# Designing a minibinder against YxjI

The target was YxjI from Ligilactobacillus.

Target sequence: MRTLFAQRIGFTKKGVTTIKDDNDNIVYFITGRFGLVHDALSVYAVSGTLLAEIKQSSLGLFPKFELYSRQQKVGTLRRYYGVSTEMLFVKGLNWFLIGNLNNFRYKIYSGHAWIMRTGNVKKHAQDYIKFDFRHEQDEALCLCIAAILDYWASNSKKVRHKESELNFQKRTRPTLD

Starting binder sequence: NYIVTYEVEIDGDILYLTISIYDDDDGDLDDDNLIFTDTFMMDKSDFLDGDELDDDDIDEIDEFVEFFAYTLVDWVVDQ

The predicted pose of the binder on its target:
């Protein structure tokens, strides 16, 4: 189990974002962007080794993102829009992300166990995101997912306001229970 | 013990999945035992190849909801 930190605003900016441990040692470098098909974000070890990548493969309300571990595709990330709950599913890994993106508080689950959880902290009088990881081997992929959440939180005001204006036109299908 | 119910509604290209979870040792489904409910908008193509919801699609949704419900219960309990 390890705790890492990033500045609250940094994942999707041009340039390099650093992920640091409790002692301010750099653990990962993150660089990239989202918004267009083929845009990507990459997580590097301090050695420069590419550990994980997330690539945008479609646009629209339900854009697809492909996850890569050491240059091998491991899953496809899908977004599901709750009224009060944000959820992502990673097909292939069967990971679920659940939480509240307004305050950047969420968890990633692999089956019955969380593998990452986030919180907000102050470090050096500035806002940071705290990441708790259950297993170090999952850190780079989970950071790719955190980056897309940070991107959406910075650019998703229309989606959040639209839920207060939605009128459901119910087209009936039988309840399965 | 937890009881999970769900409803599916399709409108155009959007699938709406409403999930409700009850904390109930007695088997009663009432609002006092409801610990989670939300409606999720999803891309219909994640579950359907066409415009119709047939029995195979329902089975796939059942499997997804069963898996998702385990995660949702864990998340709700940890709040």
């Amino acid at each position: 189990m390890r705790t890492l930190f990033a500045q609250r605003i940094g994942f999707t900016k041009k340039g390099v974002t650093t992920i640091k441990d409790d002692n301010d040692n750099i653990v990962y470098f993150i660089t990239g962007r989202f918004g267009l098909v083929h845009d990507a974000l990459s997580v590097y070890a301090v050695s420069g080794t590419l550990l994980a990548e997330i690539k945008q493969s479609s646009l629209g309300l339900f854009p697809k993102f492909e996850l890569y571990s050491r240059q091998q595709k491991v899953g496809t990330l899908r977004r599901y829009y709750g009224v009060s709950t944000e959820m992502l599913f990673v097909k292939g890994l069967n990971w679920f992300l659940i939480g509240n993106l307004n305050n950047f508080r969420y968890k990633i689950y692999s089956g019955h166990a969380w593998i990452m959880r986030t919180g907000n902290v102050k470090k050096h009088a500035q806002d940071y995101i705290k990441f708790d990881f259950r297993h170090e081997q999952d850190e780079a992929l989970c950071l790719c997912i955190a980056a897309i959440l940070d991107y959406w939180a910075s650019n998703s005001k229309k989606v959040r306001h639209k839920e207060s204006e939605l009128n459901f036109q119910k087209r009936t299908r039988p309840t399965l229970d | 013990n937890y009881i999970v119910t769900y409803e599916v509604e399709i409108d155009g290209d959007i699938l709406y999945l409403t999930i409700s979870i009850y904390d109930d040792d007695d088997g009663d489904l009432d609002d006092d035992n409801l610990i989670f409910t939300d409606t999720f908008m999803m891309d219909k193509s994640d579950f359907l190849d066409g415009d119709e919801l047939d029995d195979d699609d329902i089975d796939e949704i059942d499997e997804f909801v069963e898996f998702f419900a385990y995660t949702l219960v864990d998340w709700v309990v940890d709040q």

All structures and binding outcomes described here were predicted by computation, not measured.

1. The first round made two swaps in the binder, Y6F and Y70A. Y6, on the first strand, had grazed target T175 and L176, while Y70, on the helix, had rested against target H112. The pair came out ahead in the prediction and was carried forward. The binder shifted, with F6 lying against target P174 and A70 just reaching H112. A ring without a hydroxyl may have suited the nonpolar proline, or a smaller residue at 70 may have let the helix settle, but neither swap was tested alone.

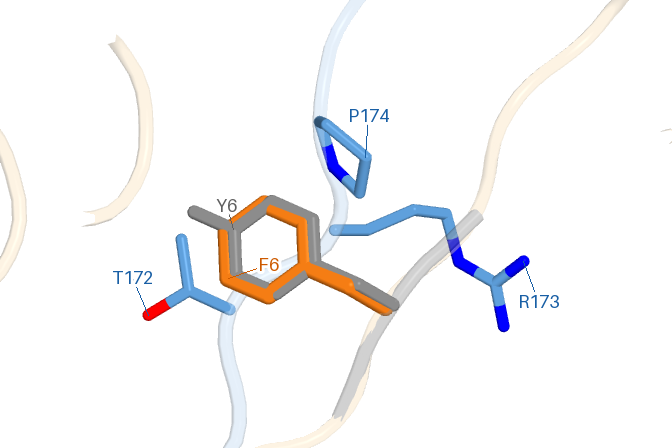
Y6F near target T172, R173 and P174, with the old binder laid onto the new pose, the old side chain in gray, the new one in orange and target residues in blue. Throughout, dashed lines are the polar contacts of just the one model drawn; some don't hold up in repeat predictions, and the text doesn't count them.

2. Next came I10L on the first strand and L53Y in a loop. I10 had brushed target N167 and F168, and L53 had made no lasting contact. In the prediction this design drew level with the best design so far, and it was not kept. L10 leaned on N167, and Y53 only skimmed N167 and F168. As the pose shifted, binder D43 and D46 lost their salt bridges to target K64, while D43 gained one to target R78, perhaps in compensation.

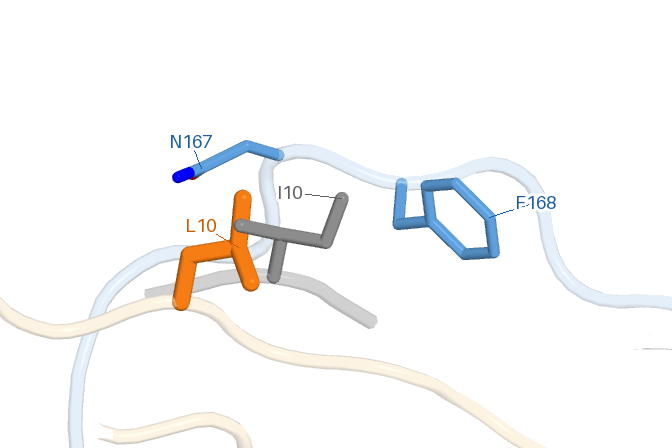
I10L beside target N167 and F168.

3. D43V changed a third-strand aspartate that had touched target F62 and formed a salt bridge with target K64. It came out far behind in the prediction and was dropped. V43 contacted target F62, R78 and Y80, but the binder moved, parting its F64 from Y80 and breaking the hydrogen bond from its D74 to target H112. A site flanked by lysine and arginine probably favored a carboxylate over a nonpolar side chain.

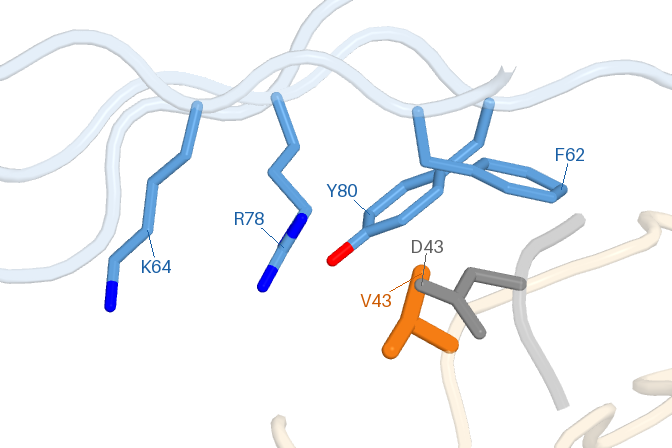
D43V among target F62, K64, R78 and Y80.

4. This round combined D46W in a loop with F64M on the helix. D46 had formed salt bridges with target K64 and R78, and F64 had nestled among target Y80, F89 and F96. The prediction put the pair far behind, and both were discarded. In a shifted pose, W46 lay against target L77, R78 and K91, while M64 found no steady partner. Losing the charge, the aromatic packing or both could have caused the fall.

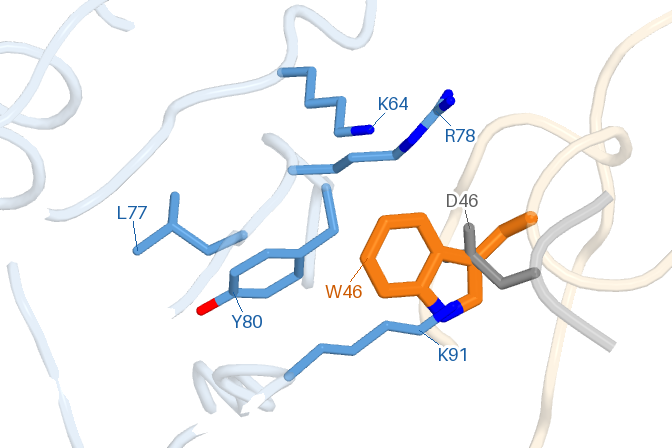
D46W with target K64, L77, R78, Y80 and K91.

5. Q79R replaced the binder's C-terminal residue, which had lightly touched target K107. The swap came out neither ahead nor behind in the prediction, so Q79 stayed. R79 made no stable contact, the pose shifted, and binder D78 lost a hydrogen bond to target Y109. This end of the chain seemed to contribute little.

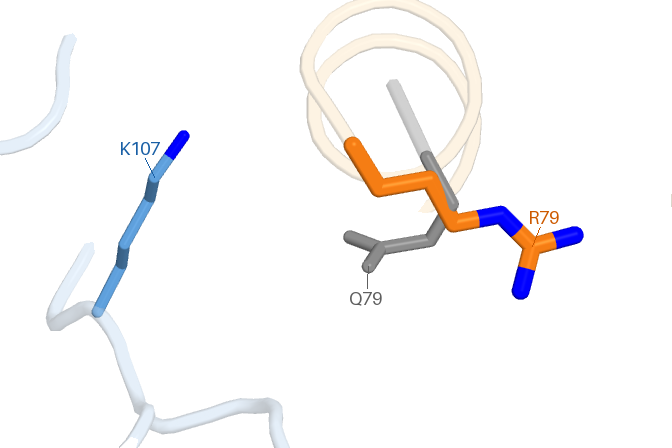
Q79R near target K107.

6. On the third strand, T39M altered a residue whose backbone had hydrogen-bonded to that of target V83. The predicted result was a tie, and T39 was retained. M39 kept the bond and added side-chain packing against V83. Since a backbone bond needs no particular side chain, either residue could apparently serve.

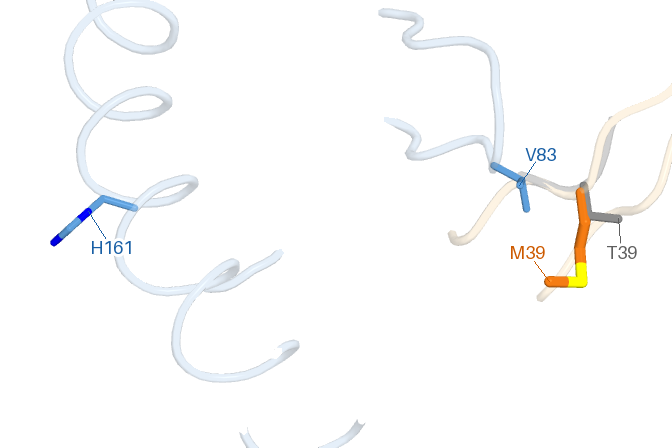
T39M with target V83 and H161.

7. D38H and F40Q were made together on the same strand. D38 had sat against target G82 and V83, hydrogen-bonding to the backbone of V83, S84 and T85 and to the S84 and T85 side chains. F40 had covered target G82, T85 and M87. This design fell far behind in the prediction and was set aside. It could not be placed reliably on the target, so its contacts were unknown. Histidine probably could not replace a carboxylate accepting hydrogen bonds from the target's turn, and glutamine offered less nonpolar surface, but the two effects were not separated.

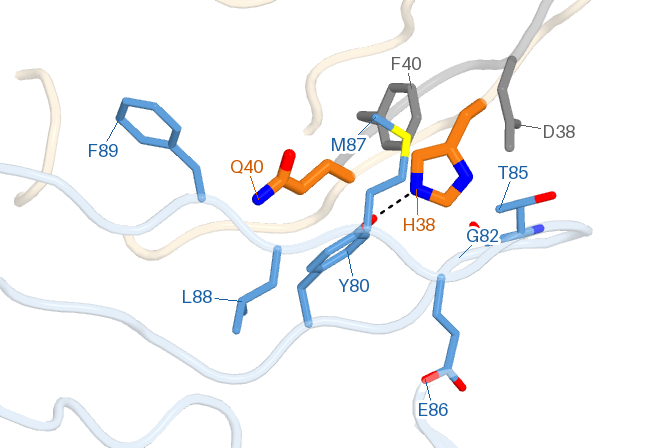
D38H and F40Q with target residues including Y80, G82, T85, M87 and F89.

8. M41I changed a third-strand residue that had paired with the backbone of target Y81 and touched both Y81 and target V159. It came out far behind in the prediction, and methionine stayed. I41 held the backbone bond but packed against target F62 instead, and binder D43 lost its salt bridge to target K64. The long, flexible methionine may have reached surfaces that the shorter, branched isoleucine could not.

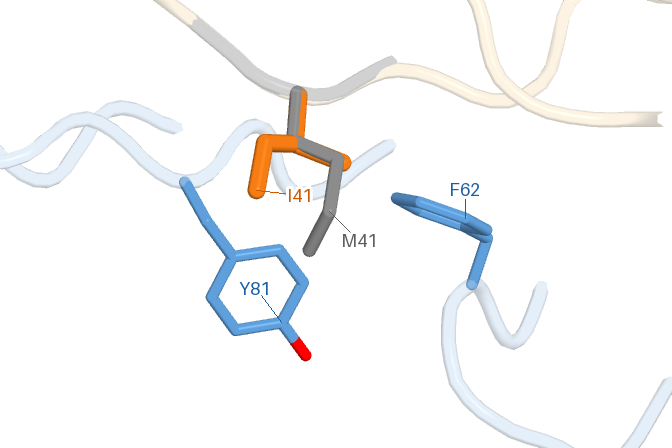
M41I beside target F62 and Y81, with the old binder laid onto the new pose.

9. The swap T71P fell within the helix, where threonine had contacted target F96 and Y109. The prediction placed it ahead, making it the best design so far. P71 kept both partners, but the pose shifted: binder F36 gained target T85, and binder F40 gained target Y80 and Y81. In exchange, binder T39, F64 and D74 lost links to target V83, F96 and H112, respectively. Proline lacks a backbone NH and often bends a helix, so it may have reseated the binder in a way that improved packing along the third strand.

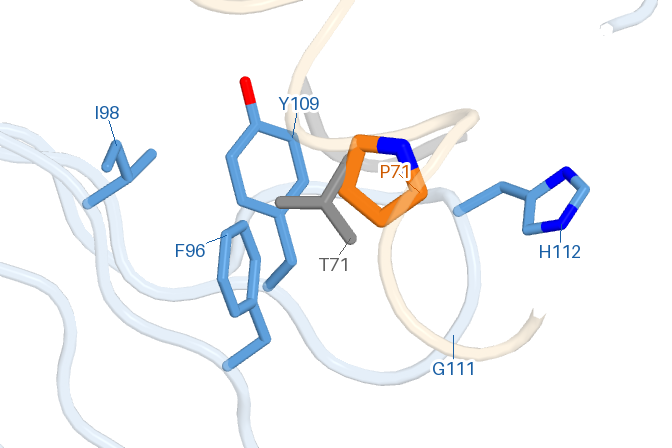
T71P among target F96, I98, Y109, G111 and H112.

10. T5D replaced a first-strand threonine that had rested on target T172. The design came out level in the prediction and was not adopted. D5 had no persistent contact. Binder F64 regained target F96 as binder P71 and L72 left it, and binder F36 left target T85. The T172 contact appeared dispensable.

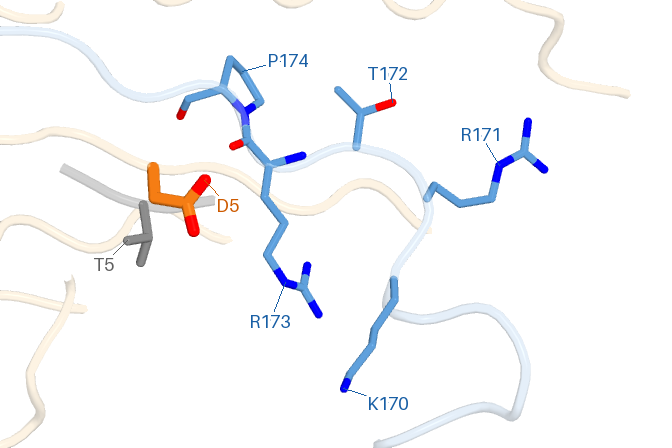
T5D alongside target K170 through P174.

11. This round paired F6W with E7D on the first strand. F6 had packed against target R171 and bonded to its backbone, while E7 had touched target F168 and formed a salt bridge with target K170. Neither design led in the prediction, so the earlier one stood. W6 only grazed target F168 and Q169, and D7 just reached F168. New contacts, including binder I10 with target L166, may have offset the losses.

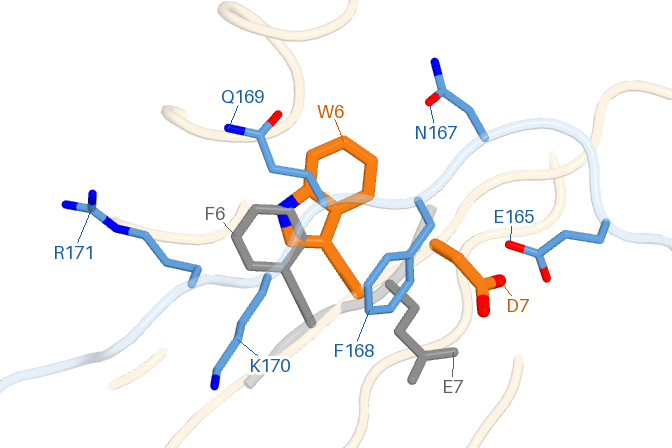
F6W and E7D near target residues including F168, Q169, K170 and R171.

12. A70V enlarged a helix residue that by then lay against target H112. It finished even in the prediction, and alanine was kept. V70 also met H112, while binder D46 lost its salt bridge to target K64 and its packing on target R78. Either small nonpolar side chain seemed to fit at 70.

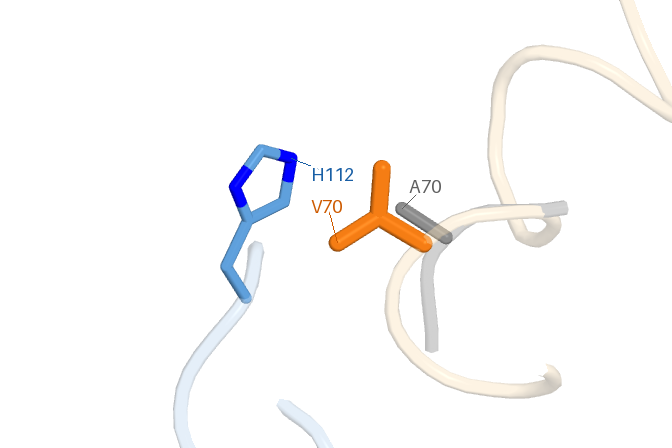
A70V next to target H112.

13. E9A on the first strand came with F67Y on the helix. E9 had skimmed target L166 and N167, and F67 had contacted target F89, N94 and F96. The prediction showed little change, and neither swap was carried forward. A9 settled against target L166 and F168, whereas Y67 kept only F96. Gains around L166, which binder D11 and Y16 also reached, may have balanced the reduced helix contact.

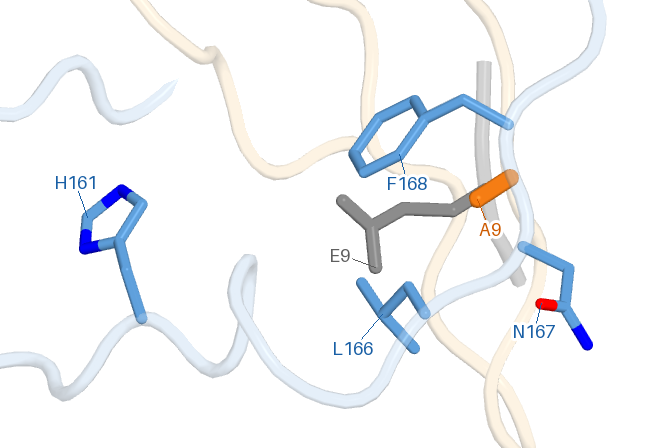
E9A with target H161, L166, N167 and F168.

14. E9N was then tried with L72Y. E9 had only light contact with target L166 and N167, while L72, on the helix, had pressed on target F96 and I98. The pair came out behind in the prediction and was dropped. N9 still brushed L166, Y72 retained only I98, and binder F36 and F67 lost target T85 and F89, respectively. Tyrosine may have been too bulky or polar for this hydrophobic patch, although a cost from N9 could not be excluded.

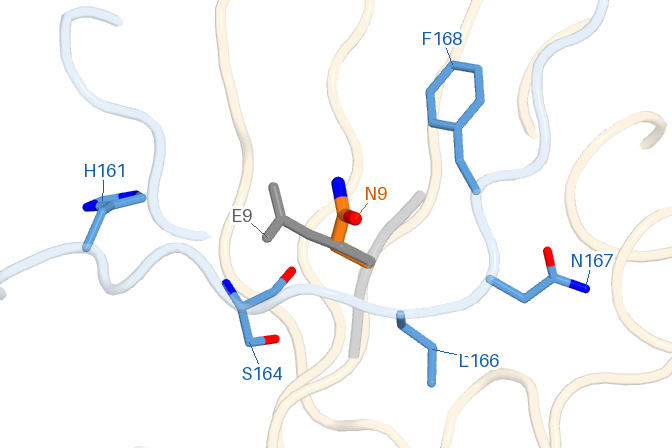
E9N with target H161, S164, L166, N167 and F168.

15. F36H exchanged a third-strand ring that had lain against target T85. The prediction left it behind the best design so far, so F36 remained. H36 made only glancing contact with target S84 and T85, and binder F40 lost target Y80, Y81 and T85. Because round 10 had lost the F36 contact without a net cost, the loosening of F40 was the likelier cause.

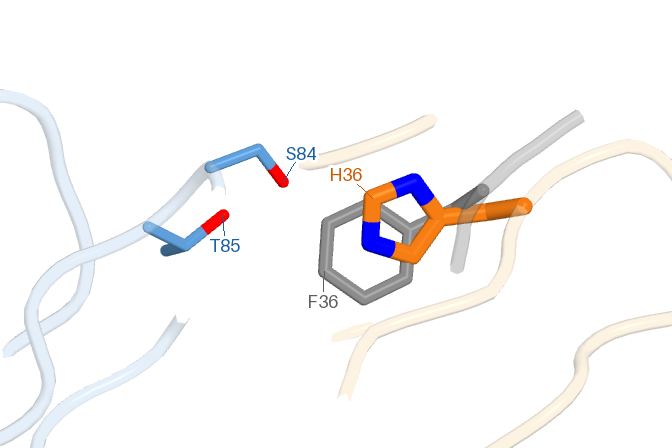
F36H beside target S84 and T85.

16. Two helix swaps, I58M and D59V, followed. I58 had touched target Q169 and R171, and D59 had formed a salt bridge with R171. Together they came out level in the prediction and were not kept. M58 stayed on R171, V59 had no regular partner, and binder F6 and D62 gained packing on target R173. The D59 salt bridge was probably either minor or compensated.

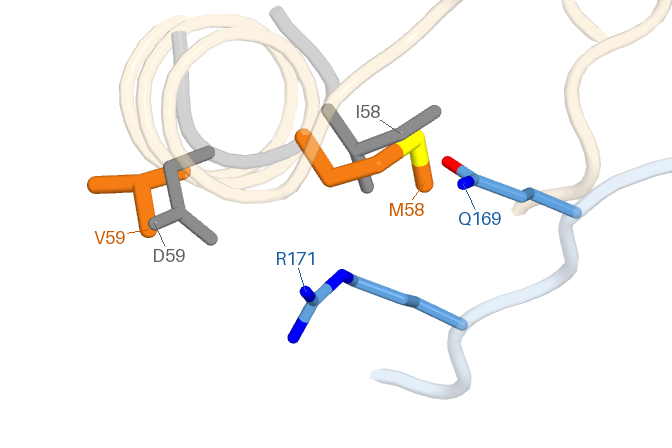
I58M and D59V near target Q169 and R171.

17. Y16F removed the hydroxyl from a second-strand residue that had leaned on target H161. The prediction was essentially unchanged, and Y16 stayed. F16 made no steady contact, and binder D46 lost its salt bridge to target K64, suggesting that neither interaction was essential.

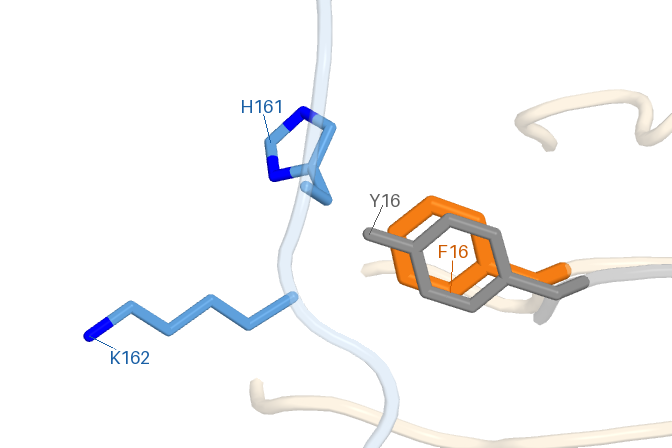
Y16F near target H161 and K162.

18. N1K changed the start of the first strand, where asparagine had grazed target D177. It came out even in the prediction and was not adopted. K1 rested against target T175, with no salt bridge to D177, which may explain why the added charge brought no gain.

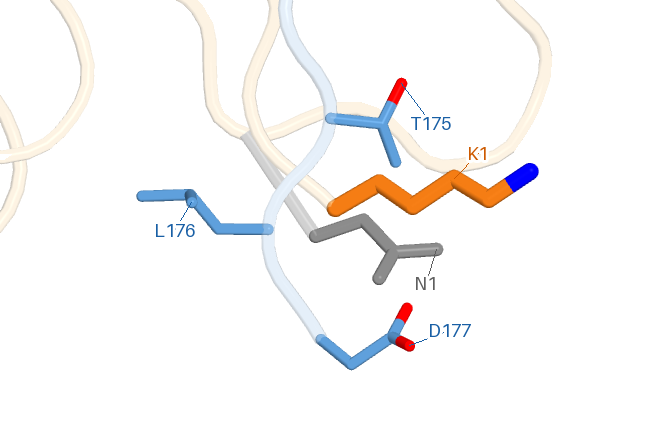
N1K with target T175, L176 and D177.

The best design overall came from round 9 and carried Y6F, Y70A and T71P. It came out far ahead of the starting binder in the prediction, with a confidently modelled interface.

Final binder sequence: NYIVTFEVEIDGDILYLTISIYDDDDGDLDDDNLIFTDTFMMDKSDFLDGDELDDDDIDEIDEFVEFFAAPLVDWVVDQ

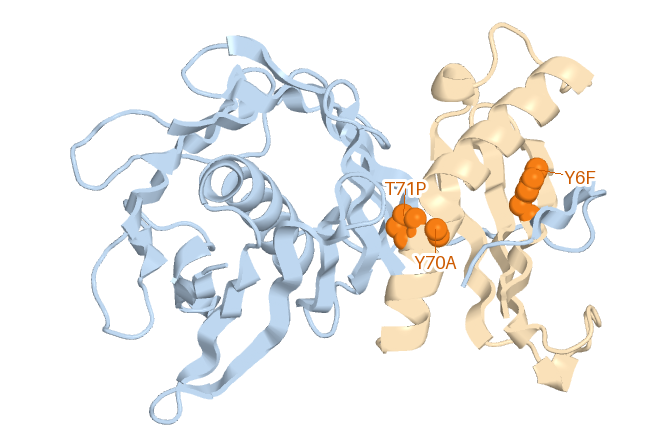
The whole final complex, with the target in pale blue, the binder in pale orange and the side chains that differ from the start as orange spheres.

Against this target, the predictions favored a binder anchored by its third strand along target Y80 to M87. They preferred aspartate at binder position 38 for the turn at target V83 to T85, phenylalanines at binder 36 and 40, and methionine at 41, paired with the backbone of target Y81. Acidic residues at binder 43 and 46 suited the region of target K64 and R78. On the helix, the favored design set F64, F68, P71, L72 and W75 against the hydrophobic surface around target F89, F96, I98 and Y109, with a small residue at binder 70 beside target H112. The evidence for binder 38, 40, 46, 64 and 72 came from paired swaps, and that for F68 and W75 from modelled contacts alone.

The first strand paired with the backbone of target Q169 to R173 but tolerated most side-chain changes tried, as did the binder's ends. The predictions argued against polar replacements for binder F36 and F40, histidine at 38, isoleucine at 41, removing the charges at 43 and 46, losing the ring at 64, and tyrosine at 72.